Reshaping a Minibinder for an F5/8 Type C Domain-Containing Protein

A site that mixes greasy side chains, charged groups and the edge of a beta strand poses a chemical problem: a binder must cover the hydrocarbon without stranding polar groups that water would otherwise satisfy. Here such a site lay on an F5/8 type C domain-containing protein from Bacteroidota, and the binder had 86 residues. All structures and outcomes were computed predictions, and real molecules might behave differently.

Target sequence: MMHYENGDKKVKTPEYLKEIYFHSVGRNGVLLLNIPPDTRGLITDFDIKALKSWKEKLDAIFKVNFLKGAKEVGAVKKIKCLLDGNDATDHSFSMKENDNRIEMNLKKEKTFNVLLLQENITIGQRVEKFVLEYWNWKEWKKATEGTTIGFKRLLEFPAVTASKVRLCIESARQEPALAEIGLYFDKEGVNE

Starting binder: MPKFDPEKLKAALKKIGIELEQLPDGQYVIIMPLAGADVEDPDDLKPPDISPDDSEEEKQRKLNEWGRRLARKNVFVIKIKVMKYN

Structure prediction before any mutation:
Amino acid sequence: MMHYENGDKKVKTPEYLKEIYFHSVGRNGVLLLNIPPDTRGLITDFDIKALKSWKEKLDAIFKVNFLKGAKEVGAVKKIKCLLDGNDATDHSFSMKENDNRIEMNLKKEKTFNVLLLQENITIGQRVEKFVLEYWNWKEWKKATEGTTIGFKRLLEFPAVTASKVRLCIESARQEPALAEIGLYFDKEGVNE
Amino acid sequence: MPKFDPEKLKAALKKIGIELEQLPDGQYVIIMPLAGADVEDPDDLKPPDISPDDSEEEKQRKLNEWGRRLARKNVFVIKIKVMKYN
């Protein structure tokens, strides 16, 4: 299990837990929360309220996946296996030209700044580079990129508004497989 | 001096949809199902059984596998370390 410990000064802010979640979930991190001793040995009402606030913030981000109801562009429709939460289903990519991507029509313009990816790691962790792109009425533009996915990867990026996106696997060891994909909006997220 | 009371903490966390569990080494974790978490069986959240005979590598492997299961279910895990001041 990966552990993530941080310096004393940052652990106490609500924004910091969100940052830890986003940067550690793709590495399966664990937050070490220090509880000061008191006469009862309890986490204070303040700490409980902070945890509640953190959970509510994360829930608001993940409650609507903008890819639910999206239409995959092309003859083969595989996006449903990436949205059903079923680990037994996946979408394999060929690294041959034009087979290394999934293009999705969101039907309407959506604003998003969070990407979730999960690889089917039962066949190995294979993705080495990926790019999420959006259509800006003229050309495909990069929304975000990364190198590894693994069993779960979350990325934050400056918000974009678009009705079409595509995920491109640009490098992989072997033909990779994704188990999940999601697009979300964090209203307190990165802007620019 | 008063001691850490896990039953009171567990009750308080449960009111806000968060579970408290104890790892095999005696440390506590909070388990936070996020929106859309697929948790139909509460036993799915329980930490793995760790034998005293398990090597450190085997213990870590079991914990990593458990953490991956929870992450796939959209469940966030936070490890709690109770510390004394001074």

At the start, the binder's first helix and nearby residues lay along target I48, L51, K52 and K55. Its third strand met target Y21, L33 and I35, and its second helix reached target F151 and K152. Each candidate was built from the running best and compared with it.

The first candidate, N64Q with A71S, was predicted to boost binding and became the running best. Both sites lay in the second helix. The longer Q64 reached target V30 and hydrogen-bonded to its backbone. S71 kept alanine's backbone bond to target K152 and added another through its hydroxyl, while binder N74 lost its bond to that lysine. Neither substitution was tested alone.

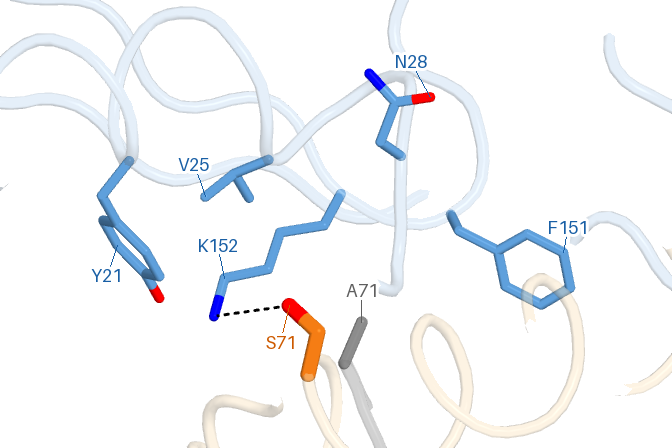
A71S is shown near target F151 and K152, with the old side chain gray, the new one orange and target residues blue. In every panel, a dashed line is a polar contact in that particular model; some don't hold up in repeat predictions, and the text doesn't count them.

D38N ranked higher and was carried forward. In this loop, aspartate had only grazed target G85, whereas asparagine settled against it and hydrogen-bonded to its backbone. An amide can donate a hydrogen bond where a carboxylate cannot, which probably outweighed the loss of binder S71's side-chain bond.

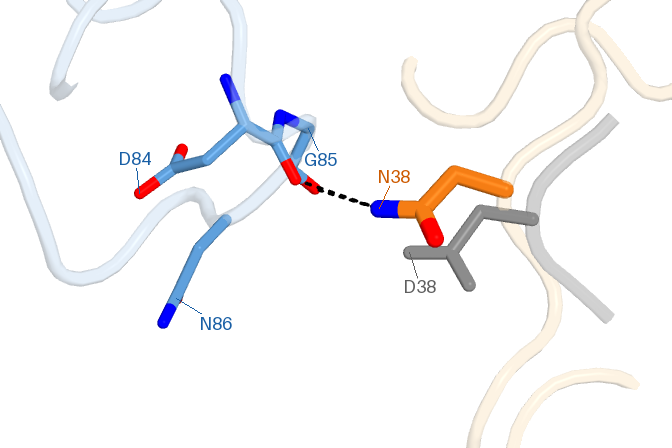
D38N is shown beside target D84, G85 and N86.

Together, M1I, L13Q, L34W and I78L ranked far lower, leaving no reliable model of the complex. Binder L13 had touched target I48, L34 had fitted against target Y21, L58 and F62, and I78 had met target L33 and W54. Added polarity or altered shape could have disturbed these nonpolar contacts, but the cause remained unresolved.

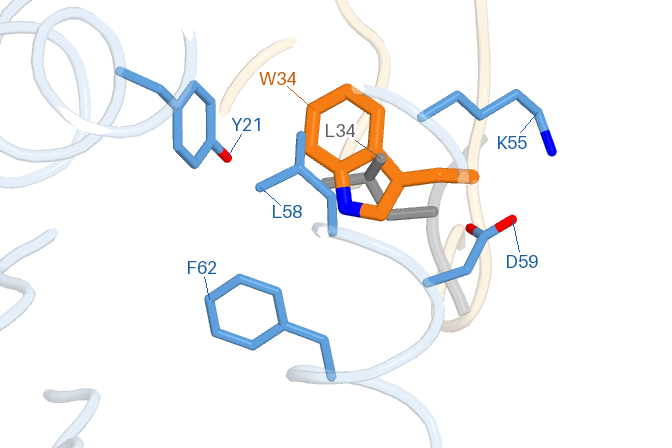
L34W is shown among target Y21, L58 and F62.

P2A, M32L, N74A and Y85F were predicted to diminish binding sharply, and the binder's placement was again uncertain. Binder M32 had rested on target K55 and Y85 on target P37, while P2 and N74 had made only glancing contact. These modest contacts did not explain so large a fall.

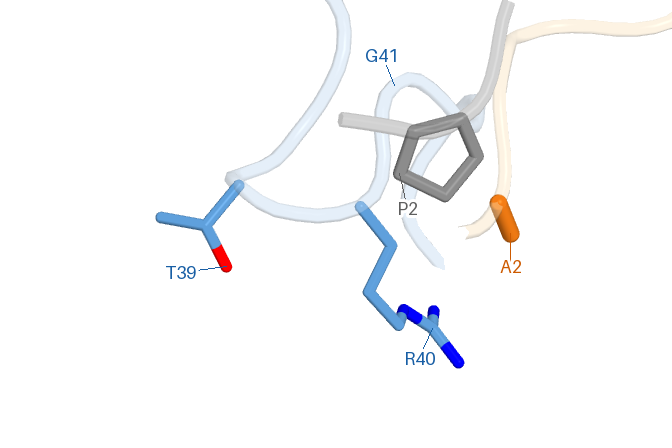
P2A is shown near target R40, with the variant laid onto the earlier design's pose.

N74Q alone ranked lower. The longer loop amide still only skimmed target Y21, F62 and K152, and now L116 too. It found no new hydrogen bond, and binder R72 slipped away from target I121, suggesting that extra length was unhelpful here.

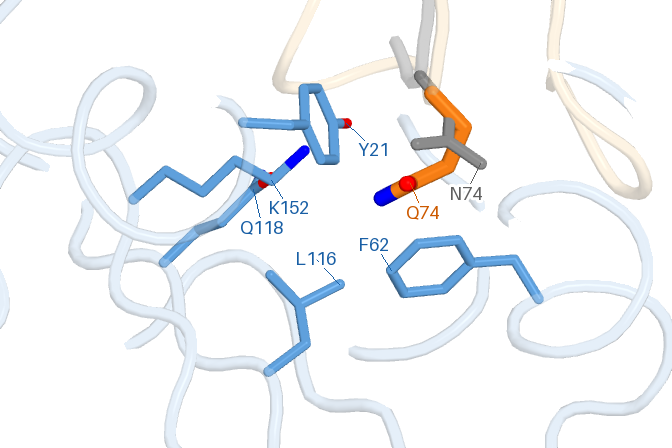
N74Q is shown near target Y21, F62, L116 and K152.

The candidate combining A35G, N38D, Q64N and I78V ranked much lower. Glycine kept the backbone bond to target D59 but lacked the methyl that had touched target D59 and K63. The two reversions removed the bonds to target G85 and V30. V78 still met target L33 and W54 and added L31, so the losses elsewhere seemed likelier causes.

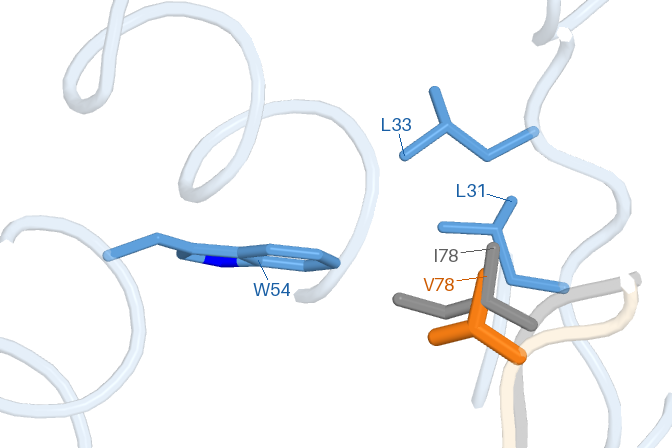
I78V is shown against target L31, L33 and W54.

Q64V left predicted binding essentially unchanged and was not kept. Valine gave up the hydrogen bond to target V30 but lay against both V30 and target M1. Nonpolar contact could apparently stand in for that bond.

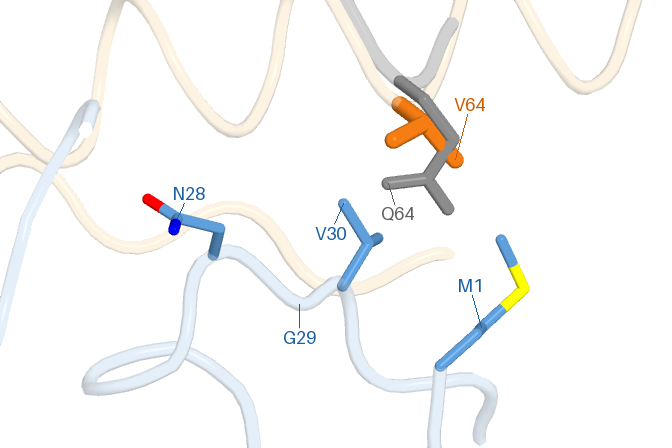
Q64V is shown near target M1 and V30.

With I80L, the ranking also held level, and isoleucine stayed. In the third strand it had touched target I35, while leucine also reached target L33, L42 and I43. The broader contact brought no predicted advantage.

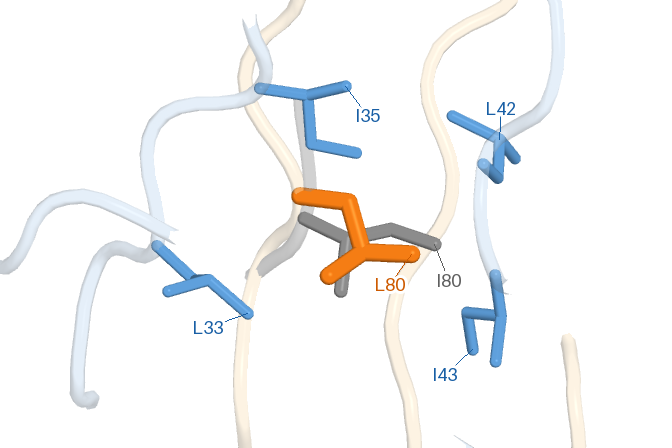
I80L is shown among target L33, I35, L42 and I43.

Pairing I18F with R72Q was predicted to diminish binding greatly. In the loop after the first helix, F18 added target L51 to the existing K55 contact. Binder R72 had formed a salt bridge with target D87 and bonds to the backbones of target E119 and F151, but glutamine merely leaned on F151. Binder N38 also left target G85. Either substitution could have been responsible.

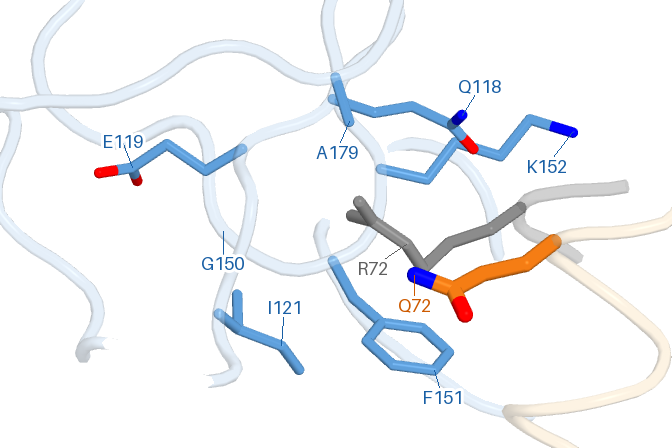
R72Q is shown near target Q118, E119, I121 and F151.

G67V with F76T ranked about the same and was set aside. In the third strand, F76 had spanned target Y21, V25, L31 and W54, of which threonine retained only Y21. V67, in the second helix, gained contact with target V30 as binder Q64 lost it. The valine may have offset the missing ring, although the pair could not establish this.

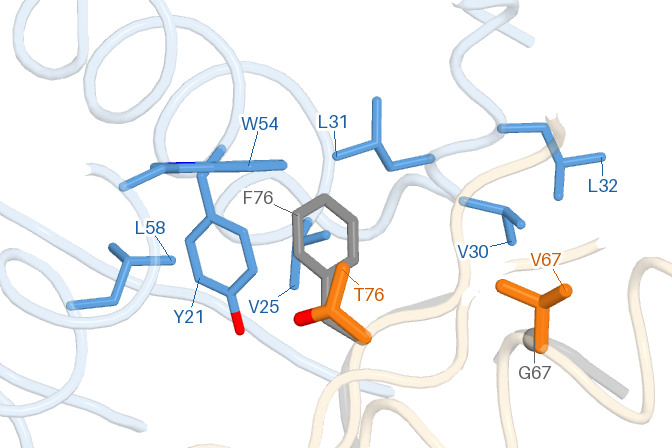
F76T and G67V are shown with target Y21, V25, V30, L31 and W54.

V77N lowered the ranking. Valine had rested against target V30 and paired its backbone with target L31, whereas asparagine scarcely reached either. Valine favors beta strands more than asparagine does, so the substitution plausibly loosened the strand pairing.

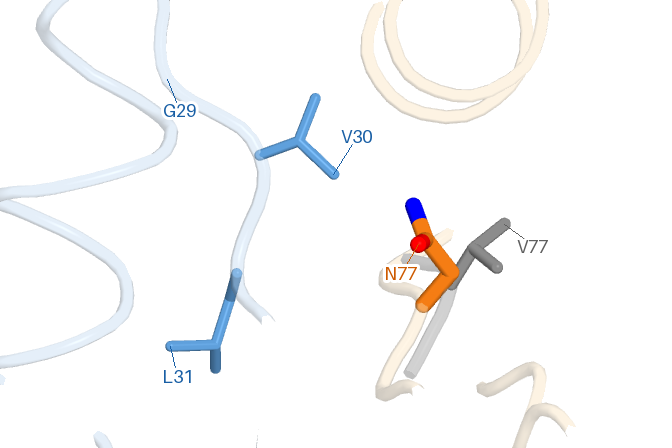
V77N is shown beside target V30 and L31.

A steep drop in rank followed I16V, N38D, R68K and I78S. Binder V16 still touched target K52, and K68 still touched target F151. However, D38 lost the bond to target G85, and the small, polar S78 lost target W54. Both losses were plausible contributors, though neither was isolated.

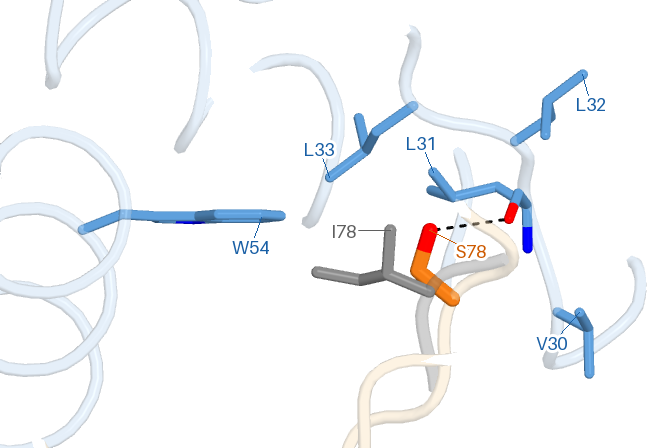
I78S is shown near target L31, L33 and W54.

E65A, R72Q, K79L and M83N together were predicted to boost binding and gave a new running best. L79 preserved lysine's backbone bonds to target L31 and L33 and extended its side-chain contact from target L32 to V30, a surface suited to leucine. N83 exchanged contact with target P37 for a backbone bond to target I35, lengthening the strand pairing. Q72 lacked the salt bridge but hydrogen-bonded to target Q118 and F151, and position 65 had no lasting target contact before or after. Credit could not be divided, but R72 was evidently dispensable in this setting.

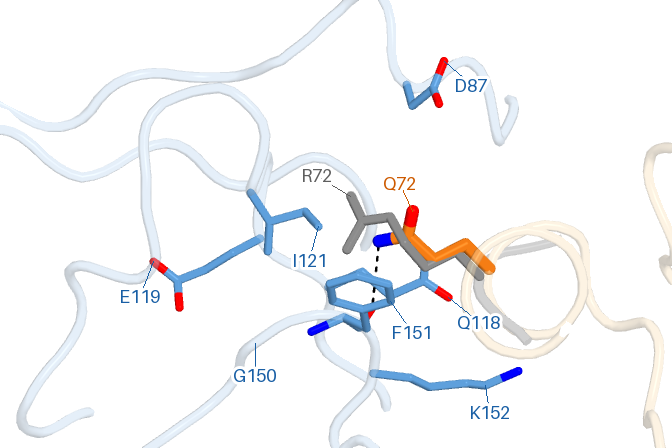
R72Q is shown with target D87, Q118, E119 and F151.

F76V ranked lower. The ring had bridged target Y21, V25, L31, W54 and L58, while valine reached only Y21. This single substitution suggested that filling the hollow mattered, and that the earlier F76T might have been cushioned by its partner G67V.

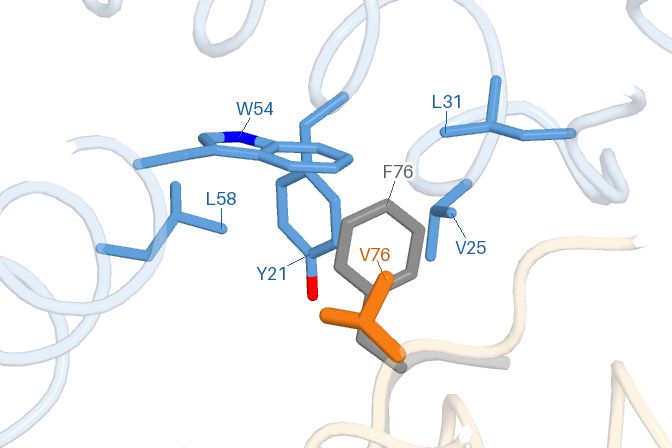
F76V is shown among target Y21, V25, L31, W54 and L58.

L9M, A12M, I30P and I80L were predicted to diminish binding severely. The binder shifted, with both first-helix methionines meeting target L42 and I43. P30 lost isoleucine's contact with target L51, and L80 traded target L33 and I35 for I43. Proline lacks a backbone NH and may have disrupted the second strand, whereas I80L alone had been neutral in an earlier design.

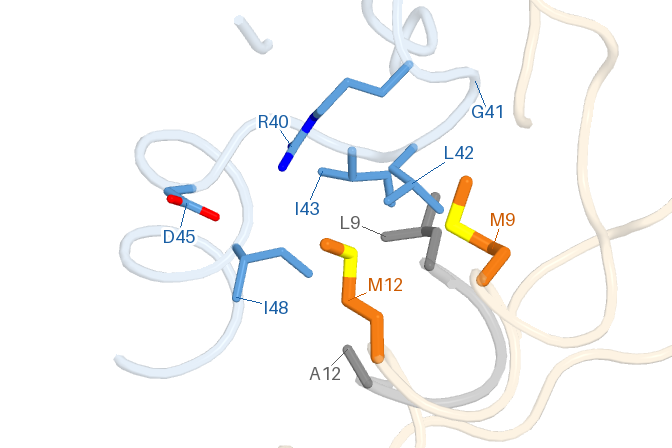
L9M and A12M are shown near target L42, I43 and I48.

Q60R made little difference to the ranking and was not adopted. Arginine in the second helix lay against target M1, which glutamine had only brushed. Contact with a chain terminus, often a mobile region, apparently added little.

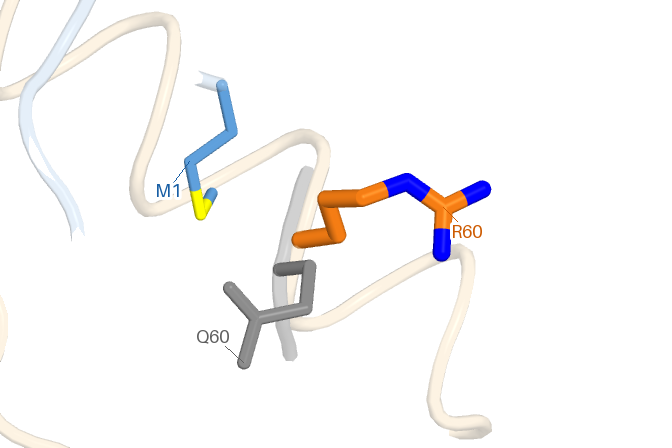
Q60R is shown beside target M1.

I18F with D41S ranked far lower. Phenylalanine touched target L51 and K55 just as isoleucine had, and loop position 41 remained without stable target contact. Elsewhere, binder L9 lost target I48 and binder I30 lost target L51. Both candidates containing F18 had fallen sharply, hinting that the ring crowded its neighbors, although it was never tested alone.

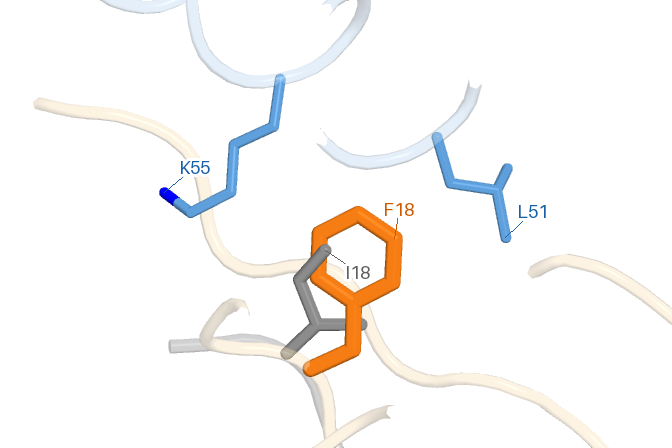
I18F is shown against target L51 and K55.

The best design overall carried D38N, N64Q, E65A, A71S, R72Q, K79L and M83N. It ranked far higher than the start, and its interface was modelled with confidence.

Final binder: MPKFDPEKLKAALKKIGIELEQLPDGQYVIIMPLAGANVEDPDDLKPPDISPDDSEEEKQRKLQAWGRRLSQKNVFVILIKVNKYN

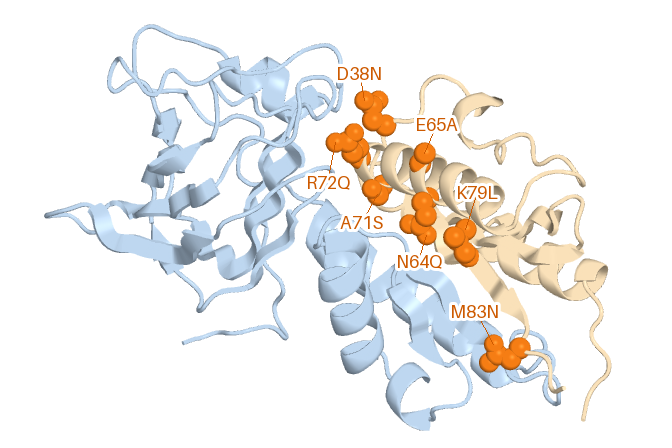
The final complex is shown with the target pale blue, the binder pale orange and side chains that differ from the start as orange spheres.

For this target, the predictions favored a binder strand paired through positions 79, 81 and 83 with the backbone of target L31, L33 and I35. Nonpolar side chains accompanied it: valine at 77, aliphatic residues at 78 to 80, and phenylalanine at 76 in the hollow around target Y21 and W54. Binder L9, L13, I16, I18, I30 and L34 covered the target helices with further hydrocarbon. Around this core, the favored designs placed neutral polar residues at 71, 72 and 74, near target Q118, F151 and K152. Asparagine was preferred to aspartate at 38, although its bond to target G85 was not evident in the final model, and position 64 accepted glutamine or valine.

The predictions disfavored asparagine at 77, glutamine at 74 and valine at 76. Phenylalanine at 18, proline at 30 and serine at 78 were also suspect, on the weaker evidence of combined substitutions. Simply touching more of the target did not reliably raise a candidate's rank.